# A minibinder on the helical surface of FlgN

The binder covered a helical surface of FlgN from Sphingomonadaceae, where leucine and alanine side chains lay among glutamines and arginines. Successive variants of this 94-residue minibinder were each compared with the best design so far, called the reference. All structures and binding effects were computed, and none was measured.

Target sequence: MTPTVAGMRIARSVTAFETELDNLLAKSGQLLAEVAHARAATGVEAHTMQQPLARVANVQRALVGARSELMRAHRDLSNLAQKMDLGVICPEAAKLNDSAPHLDGVAAITA

Starting binder: SDDDDDEPGLINFNKLAKNKEFKKVAKKLLAAFEADDVKKFVKMVKKAKFDKQGQELLDLNAQLFQIAQRSKSGEVKKEHKKSVKIDLEFIIKN

Folding the sequences together gives this model.
Amino acid sequence: MTPTVAGMRIARSVTAFETELDNLLAKSGQLLAEVAHARAATGVEAHTMQQPLARVANVQRALVGARSELMRAHRDLSNLAQKMDLGVICPEAAKLNDSAPHLDGVAAITA
Amino acid sequence: SDDDDDEPGLINFNKLAKNKEFKKVAKKLLAAFEADDVKKFVKMVKKAKFDKQGQELLDLNAQLFQIAQRSKSGEVKKEHKKSVKIDLEFIIKN
């Protein structure tokens, strides 16, 4: 397996992982919608939503944090692949949602 | 009932809903959200100066709105928006 092929497989895995994280965040929104609907339909006091709202908010913060760390890990893997072979730079794989490709990453070579 | 006020790291939605200044910002954020104006939403969140829990909730909702705006999936986009709306409406209405 060449470094270029390895980099492409890693990019596919990261993209799939990010999609699953976004799907989990979507499910958390669906859960909140169901809880809010049930409370309204049953007439339960609003303050009882404190625990489910706060717990789901913590799940959402963890998922957003995991998503951010995944993007950082992807950047680190892209930089490592660049050190191994200039042909391994994949613009889509190296592109985090808010980052440009690191075309001049030669200075990022470590050990 | 009392444990939801005392748990560290747990956002106290009931306390935030009683804060008049927080409620006022939540109303403005909901208006920006309904207008699909993520830039205005994020700008207001960054200018806000609330306690740790208030900022954590606002930051979370800004992050969810930003992720929704970047999503290529209409399903994911729609569901993230539901979460933001529910949080803000709870604050405003309670």

## L60M/E79D

Binder Leu60 lay against target Ala57, Gln60 and Arg61, and binder Glu79 against Ala26 and Gln30. L60M/E79D was predicted to make the design bind far worse. No reliable pose emerged, so the contacts could not explain the loss, and the starting design remained the reference.

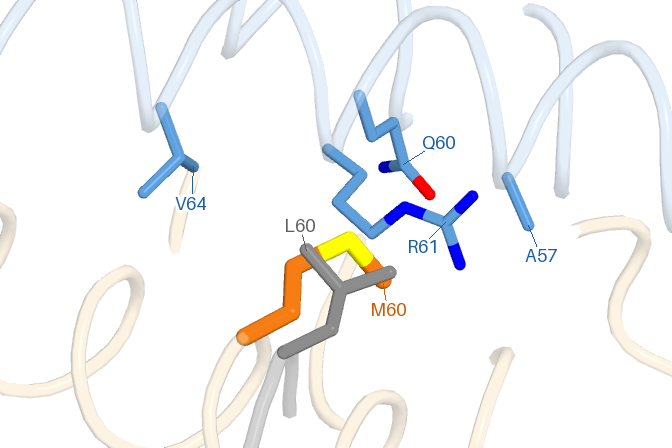
L60M near target Ala57, Gln60, Arg61 and Val64, with the old side chain gray, the new one orange and target residues blue. These views use one predicted model apiece and draw its polar contacts as dashes; the text follows the consensus of the predictions, so the two can differ.

## F13Y/N14D

Binder Phe13 covered target Leu53, Ala54 and Ala57, while binder Asn14 hydrogen-bonded to the His47 backbone. With F13Y/N14D introduced, predicted binding weakened, and the pair was dropped. Tyr13 kept the old contacts, but Asp14 lost that hydrogen bond, plausibly because a carboxylate cannot donate one as an amide can.

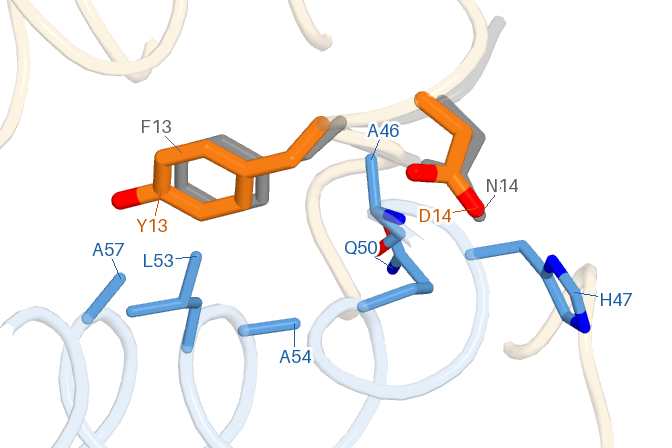
F13Y/N14D beside target His47, Gln50, Leu53, Ala54 and Ala57.

## D4G/I67N

Binder Asp4 had no steady target contact, and Ile67 rested on target Arg67. Computed affinity following D4G/I67N was roughly maintained, so the reference stood. Asn67 only grazed target Asp22, Leu25 and Arg67. The isoleucine packing may have mattered little, or been offset by a new hydrogen bond from binder Glu75 to target Gln30.

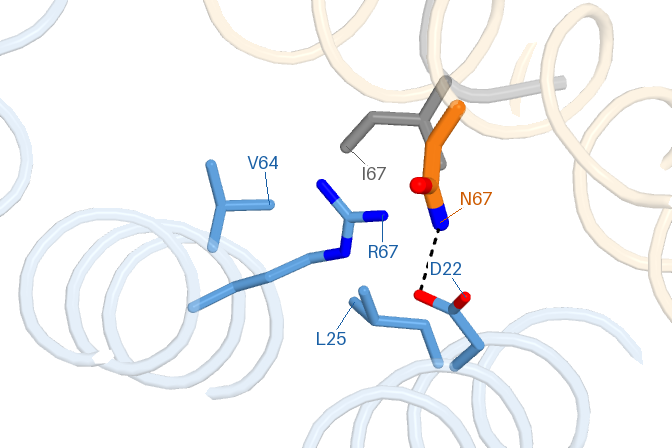
I67N near target Asp22, Leu25, Val64 and Arg67.

## D59K/E79N

Binder Asp59 made no lasting contact, whereas Glu79 lay on target Ala26 and Gln30. D59K/E79N stabilized the modelled complex and became the reference. Lys59 reached target Thr110, and Asn79 kept the glutamate's partners. A neutral amide may have suited that uncharged patch better, although the replacements were not tested separately.

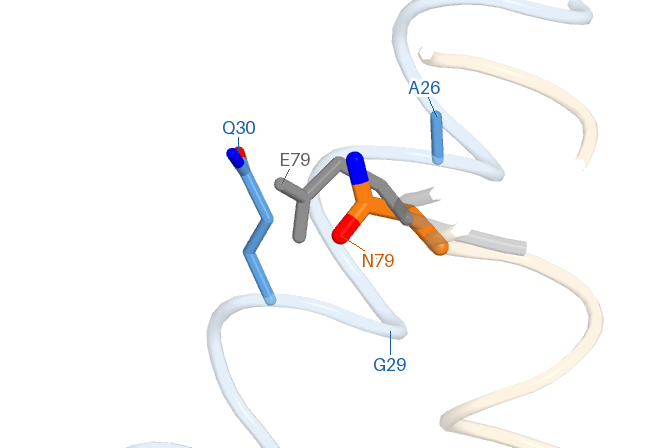
E79N beside target Ala26, Gly29 and Gln30.

## N12Y/F13D/K82W

Binder Asn12 brushed target Gln50, Lys82 brushed Gly29 and Ala33, and Phe13 covered Leu53, Ala54 and Ala57. The sequence containing N12Y/F13D/K82W was predicted to bind far more loosely and was discarded. It gave no dependable pose. Placing a carboxylate on a nonpolar patch was one plausible cause.

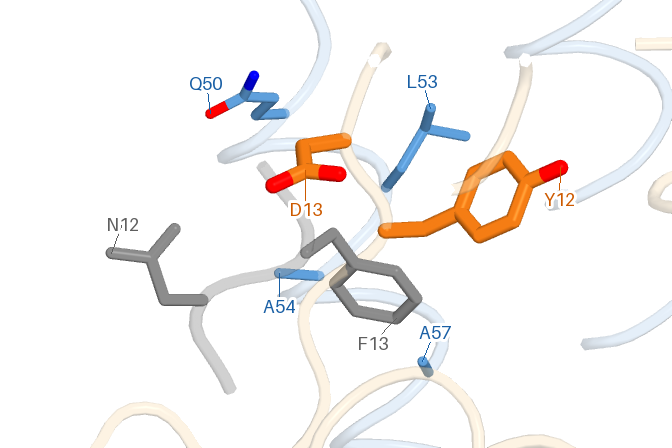
N12Y/F13D near target Gln50, Leu53, Ala54 and Ala57.

## D87H/F90R

Binder Asp87 scarcely reached target Leu32 and Leu53, while Phe90 sat on Met49 and Leu53. The D87H/F90R variant was expected to bind more avidly and became the reference. His87 packed against target Leu32 and hydrogen-bonded to Gln60, and Arg90 lay along Ala46 and Leu53. Histidine probably suited this mixed site by offering both a ring face and polar nitrogens, though arginine may have shared the credit.

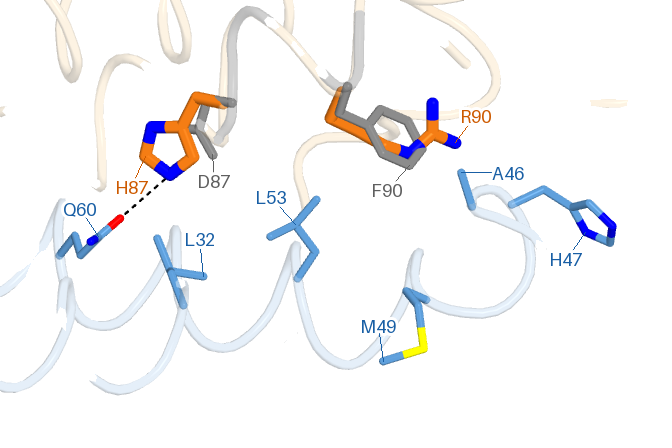
D87H/F90R among target Leu32, Ala46, Met49, Leu53 and Gln60.

## I11Q/S83D

The backbone of binder Ile11 hydrogen-bonded to target Gln50, and binder Ser83 bonded to Gln60. I11Q/S83D made predicted binding far worse and was rejected. No trustworthy pose was obtained. Aspartate may have been too large or too costly to bury at the serine's site, but Gln11 could also have been responsible.

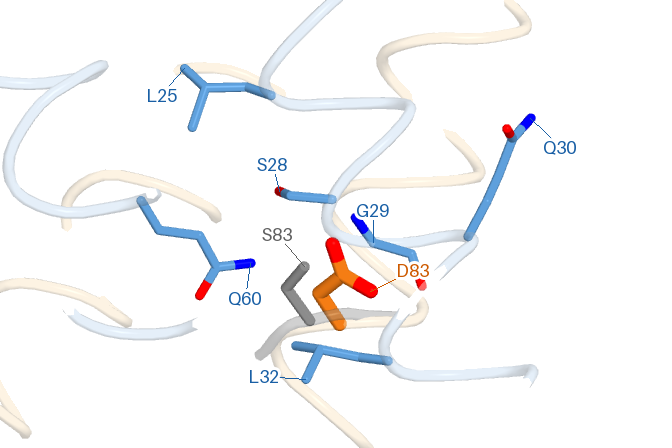
S83D, laid onto the earlier design's pose, near target Leu25, Gly29, Leu32 and Gln60.

## M44L/H80V/I92V

Binder His80 contacted target Leu25 and Ala26, while Met44 and Ile92 had no steady target partners. When M44L/H80V/I92V was introduced, computed binding improved, and all were carried forward. Val80 kept the same neighbors, and its compact hydrocarbon side chain probably matched them better than a polar ring. Leu44 and Val92 still lacked contacts, though they could have acted through the fold.

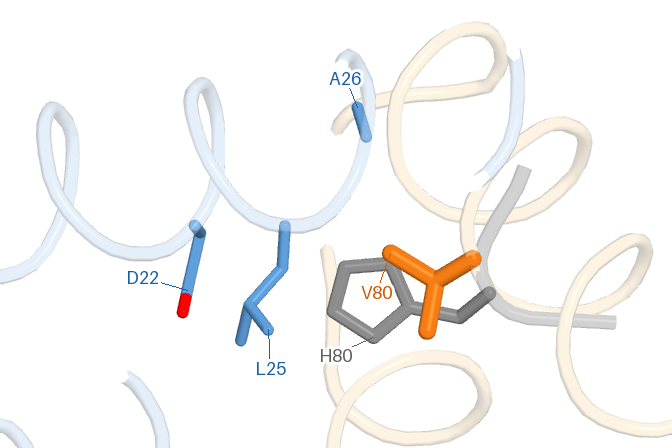
H80V beside target Asp22, Leu25 and Ala26.

## F13P/S83T

Binder Phe13 combined its nonpolar packing with a backbone hydrogen bond to target Gln50, and binder Ser83 bonded to Gln60. Predicted affinity following F13P/S83T decreased sharply, and neither was kept. Thr83 retained the bond and touched target Leu32, but Pro13 contacted only Ala54. The pose shifted, rearranging the contacts of the preceding binder loop. Proline, lacking both an aromatic ring and a backbone NH, was the likelier cause.

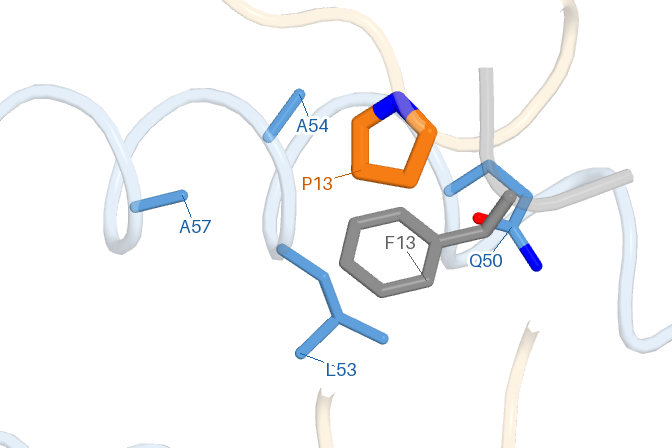
F13P near target Gln50, Leu53, Ala54 and Ala57.

## S1K/F13S/R90Y

Binder Ser1 touched target His47, Phe13 covered the patch around Ala54, and Arg90 lay on Ala46 and Leu53. S1K/F13S/R90Y destabilized the modelled complex and was set aside. Lys1 lost contact, Ser13 hardly reached the target, and binder Ile11 lost its bond to target Gln50. Tyr90 packed on target Met49 and Leu53 and bonded to the His47 backbone, apparently without making up for the missing phenyl ring at position 13.

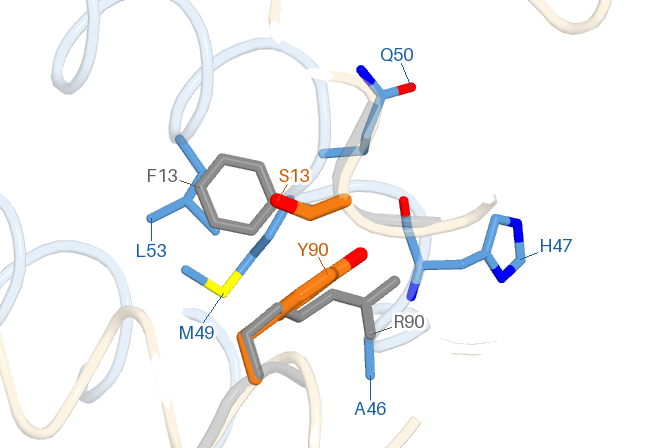
F13S/R90Y near target His47, Met49, Gln50 and Leu53, with the old binder laid onto the new pose.

## V76Y/H87V

Binder Val76 rested on target Asp22, and His87 engaged Leu32 and Gln60. The sequence containing V76Y/H87V bound far more loosely in the prediction and was not retained. Tyr76 contacted target Ala26 instead, while Val87 kept Leu32 but could not hydrogen-bond to Gln60. Other contacts vanished too, including binder Glu75 with target Gln30. Either the missing polar group or the tyrosine's bulk could have unsettled the interface.

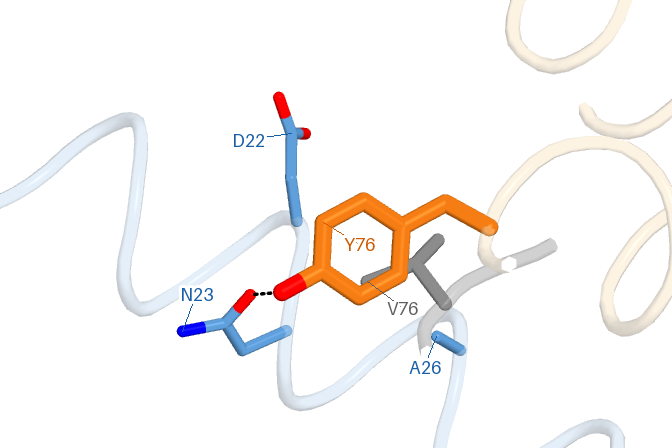
V76Y beside target Asp22, Asn23 and Ala26.

## E7K/F13E/E75M

Binder Glu7 formed a salt bridge with target Arg55, Phe13 covered Leu53, Ala54 and Ala57, and Glu75 hydrogen-bonded to Gln30. The E7K/F13E/E75M variant was expected to bind less avidly, leaving the reference in place. Lys7 and Met75 only skimmed the target, and binder Asn14 let go of target His47. Glu13 kept its backbone bond to target Gln50 but none of the packing, suggesting that this bond alone was insufficient.

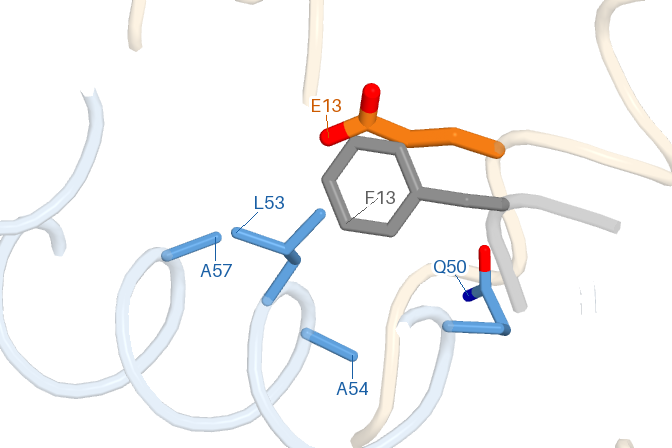
F13E near target Gln50, Leu53, Ala54 and Ala57.

## N61L/N79Y/H87Q

Binder Asn61 had no stable target partner, Asn79 lay on target Ala26 and Gln30, and His87 engaged Leu32 and Gln60. N61L/N79Y/H87Q made little difference to predicted binding and was not adopted. Leu61 remained out of contact, and Tyr79 additionally touched target Gly29. Gln87 preserved both the packing and the hydrogen bond, which suggested that an amide could stand in for the histidine ring.

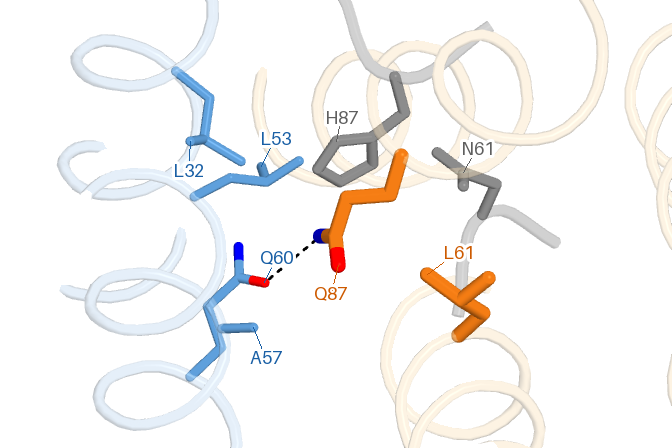
N61L/H87Q, with target Leu32, Leu53, Ala57 and Gln60.

## E7Q/L64S

Binder Glu7 paired with target Arg55, while Leu64 lightly touched Leu25, Gln60 and Val64. With E7Q/L64S introduced, computed binding stayed about the same, as did the reference. Gln7 gave up the salt bridge, and Ser64 remained marginal. The ion pair may have been worth little because water competes well for exposed charges.

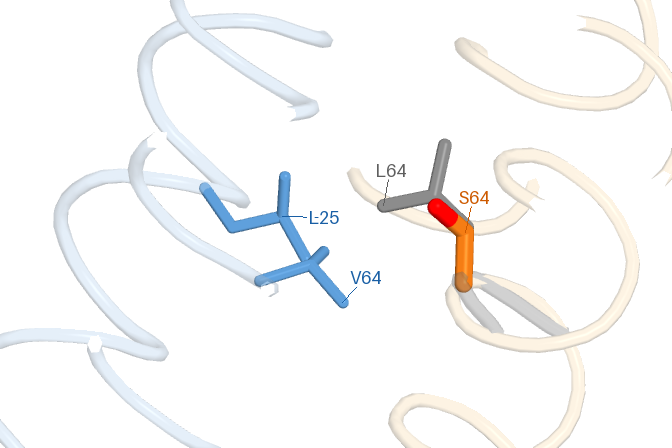
L64S near target Leu25 and Val64, with the old binder laid onto the new pose.

## S1Q/L10Q

Binder Ser1 touched target His47, and Leu10 lay on Ala54 and Arg55. Predicted affinity following S1Q/L10Q was essentially maintained, and the pair was not carried forward. Gln1 made no steady contact, while Gln10 kept target Ala54 and hydrogen-bonded to Gln51. That bond may have offset nearby losses, which included the bond from binder Gly9 to target Asn58.

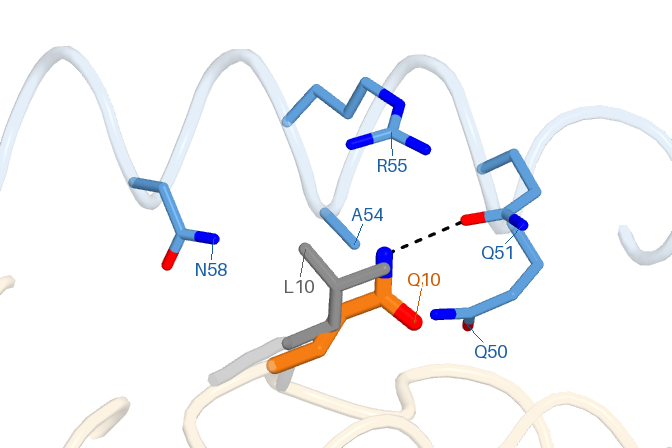
L10Q among target Gln50, Gln51, Ala54, Arg55 and Asn58.

## S1Y/E7W

Binder Ser1 contacted target His47, and Glu7 was paired with Arg55. S1Y/E7W left the stability of the modelled complex about unchanged and was not kept. Tyr1 found no lasting partner, and Trp7 settled on target Ala62, consistent with an adaptable N-terminal loop.

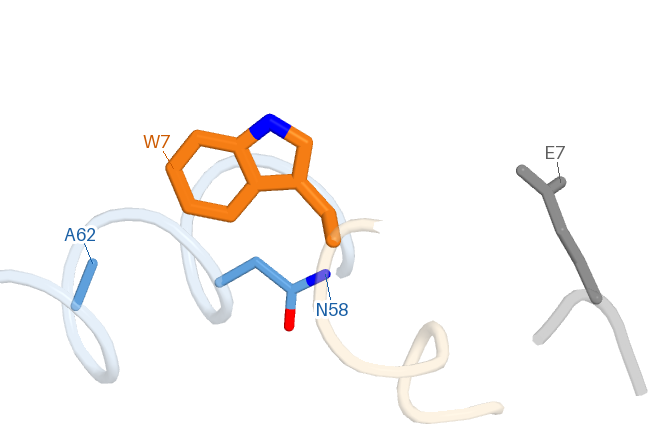
E7W near target Asn58 and Ala62, with the old binder laid onto the new pose.

## The resulting design

The best design combined D59K/E79N, D87H/F90R and M44L/H80V/I92V. It was predicted to bind far better than the starting sequence, with a confidently modelled interface.

Final binder: SDDDDDEPGLINFNKLAKNKEFKKVAKKLLAAFEADDVKKFVKLVKKAKFDKQGQELLKLNAQLFQIAQRSKSGEVKKNVKKSVKIHLERIVKN

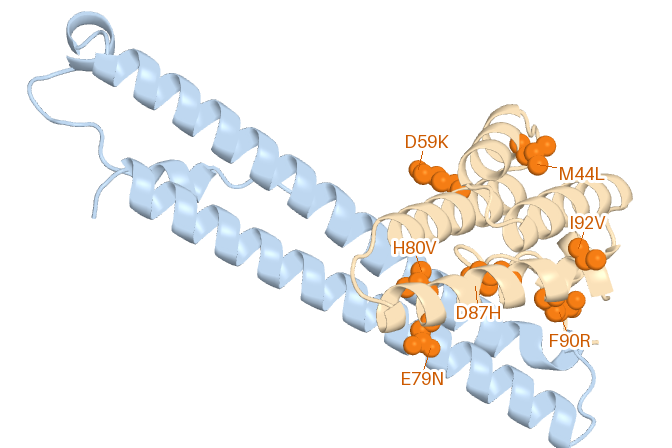
The whole final complex, with the target pale blue, the binder pale orange and side chains differing from the start shown as orange spheres.

## What FlgN asks of a binder

The predictions favored a large nonpolar side chain at binder position 13, over target Leu53, Ala54 and Ala57, with an amide at 14 bonding to the His47 backbone. Every variant that replaced Phe13 fared worse, although each carried other replacements too.

Along the binder's last helix, they favored a neutral residue at 79, valine at 80 against target Leu25 and Ala26, serine at 83, and histidine or glutamine at 87 to reach both target Leu32 and Gln60. Binder Leu60, Ile86 and Arg90 supplied further packing. Binder positions 1, 7, 10, 64 and 67 appeared tolerant, and the salt bridge to target Arg55 seemed dispensable.

Within the limits of these combined replacements, the predictions argued against small, acidic or proline residues at binder position 13, aspartate at 14, 79 or 83, and tyrosine at 76 together with a purely nonpolar residue at 87.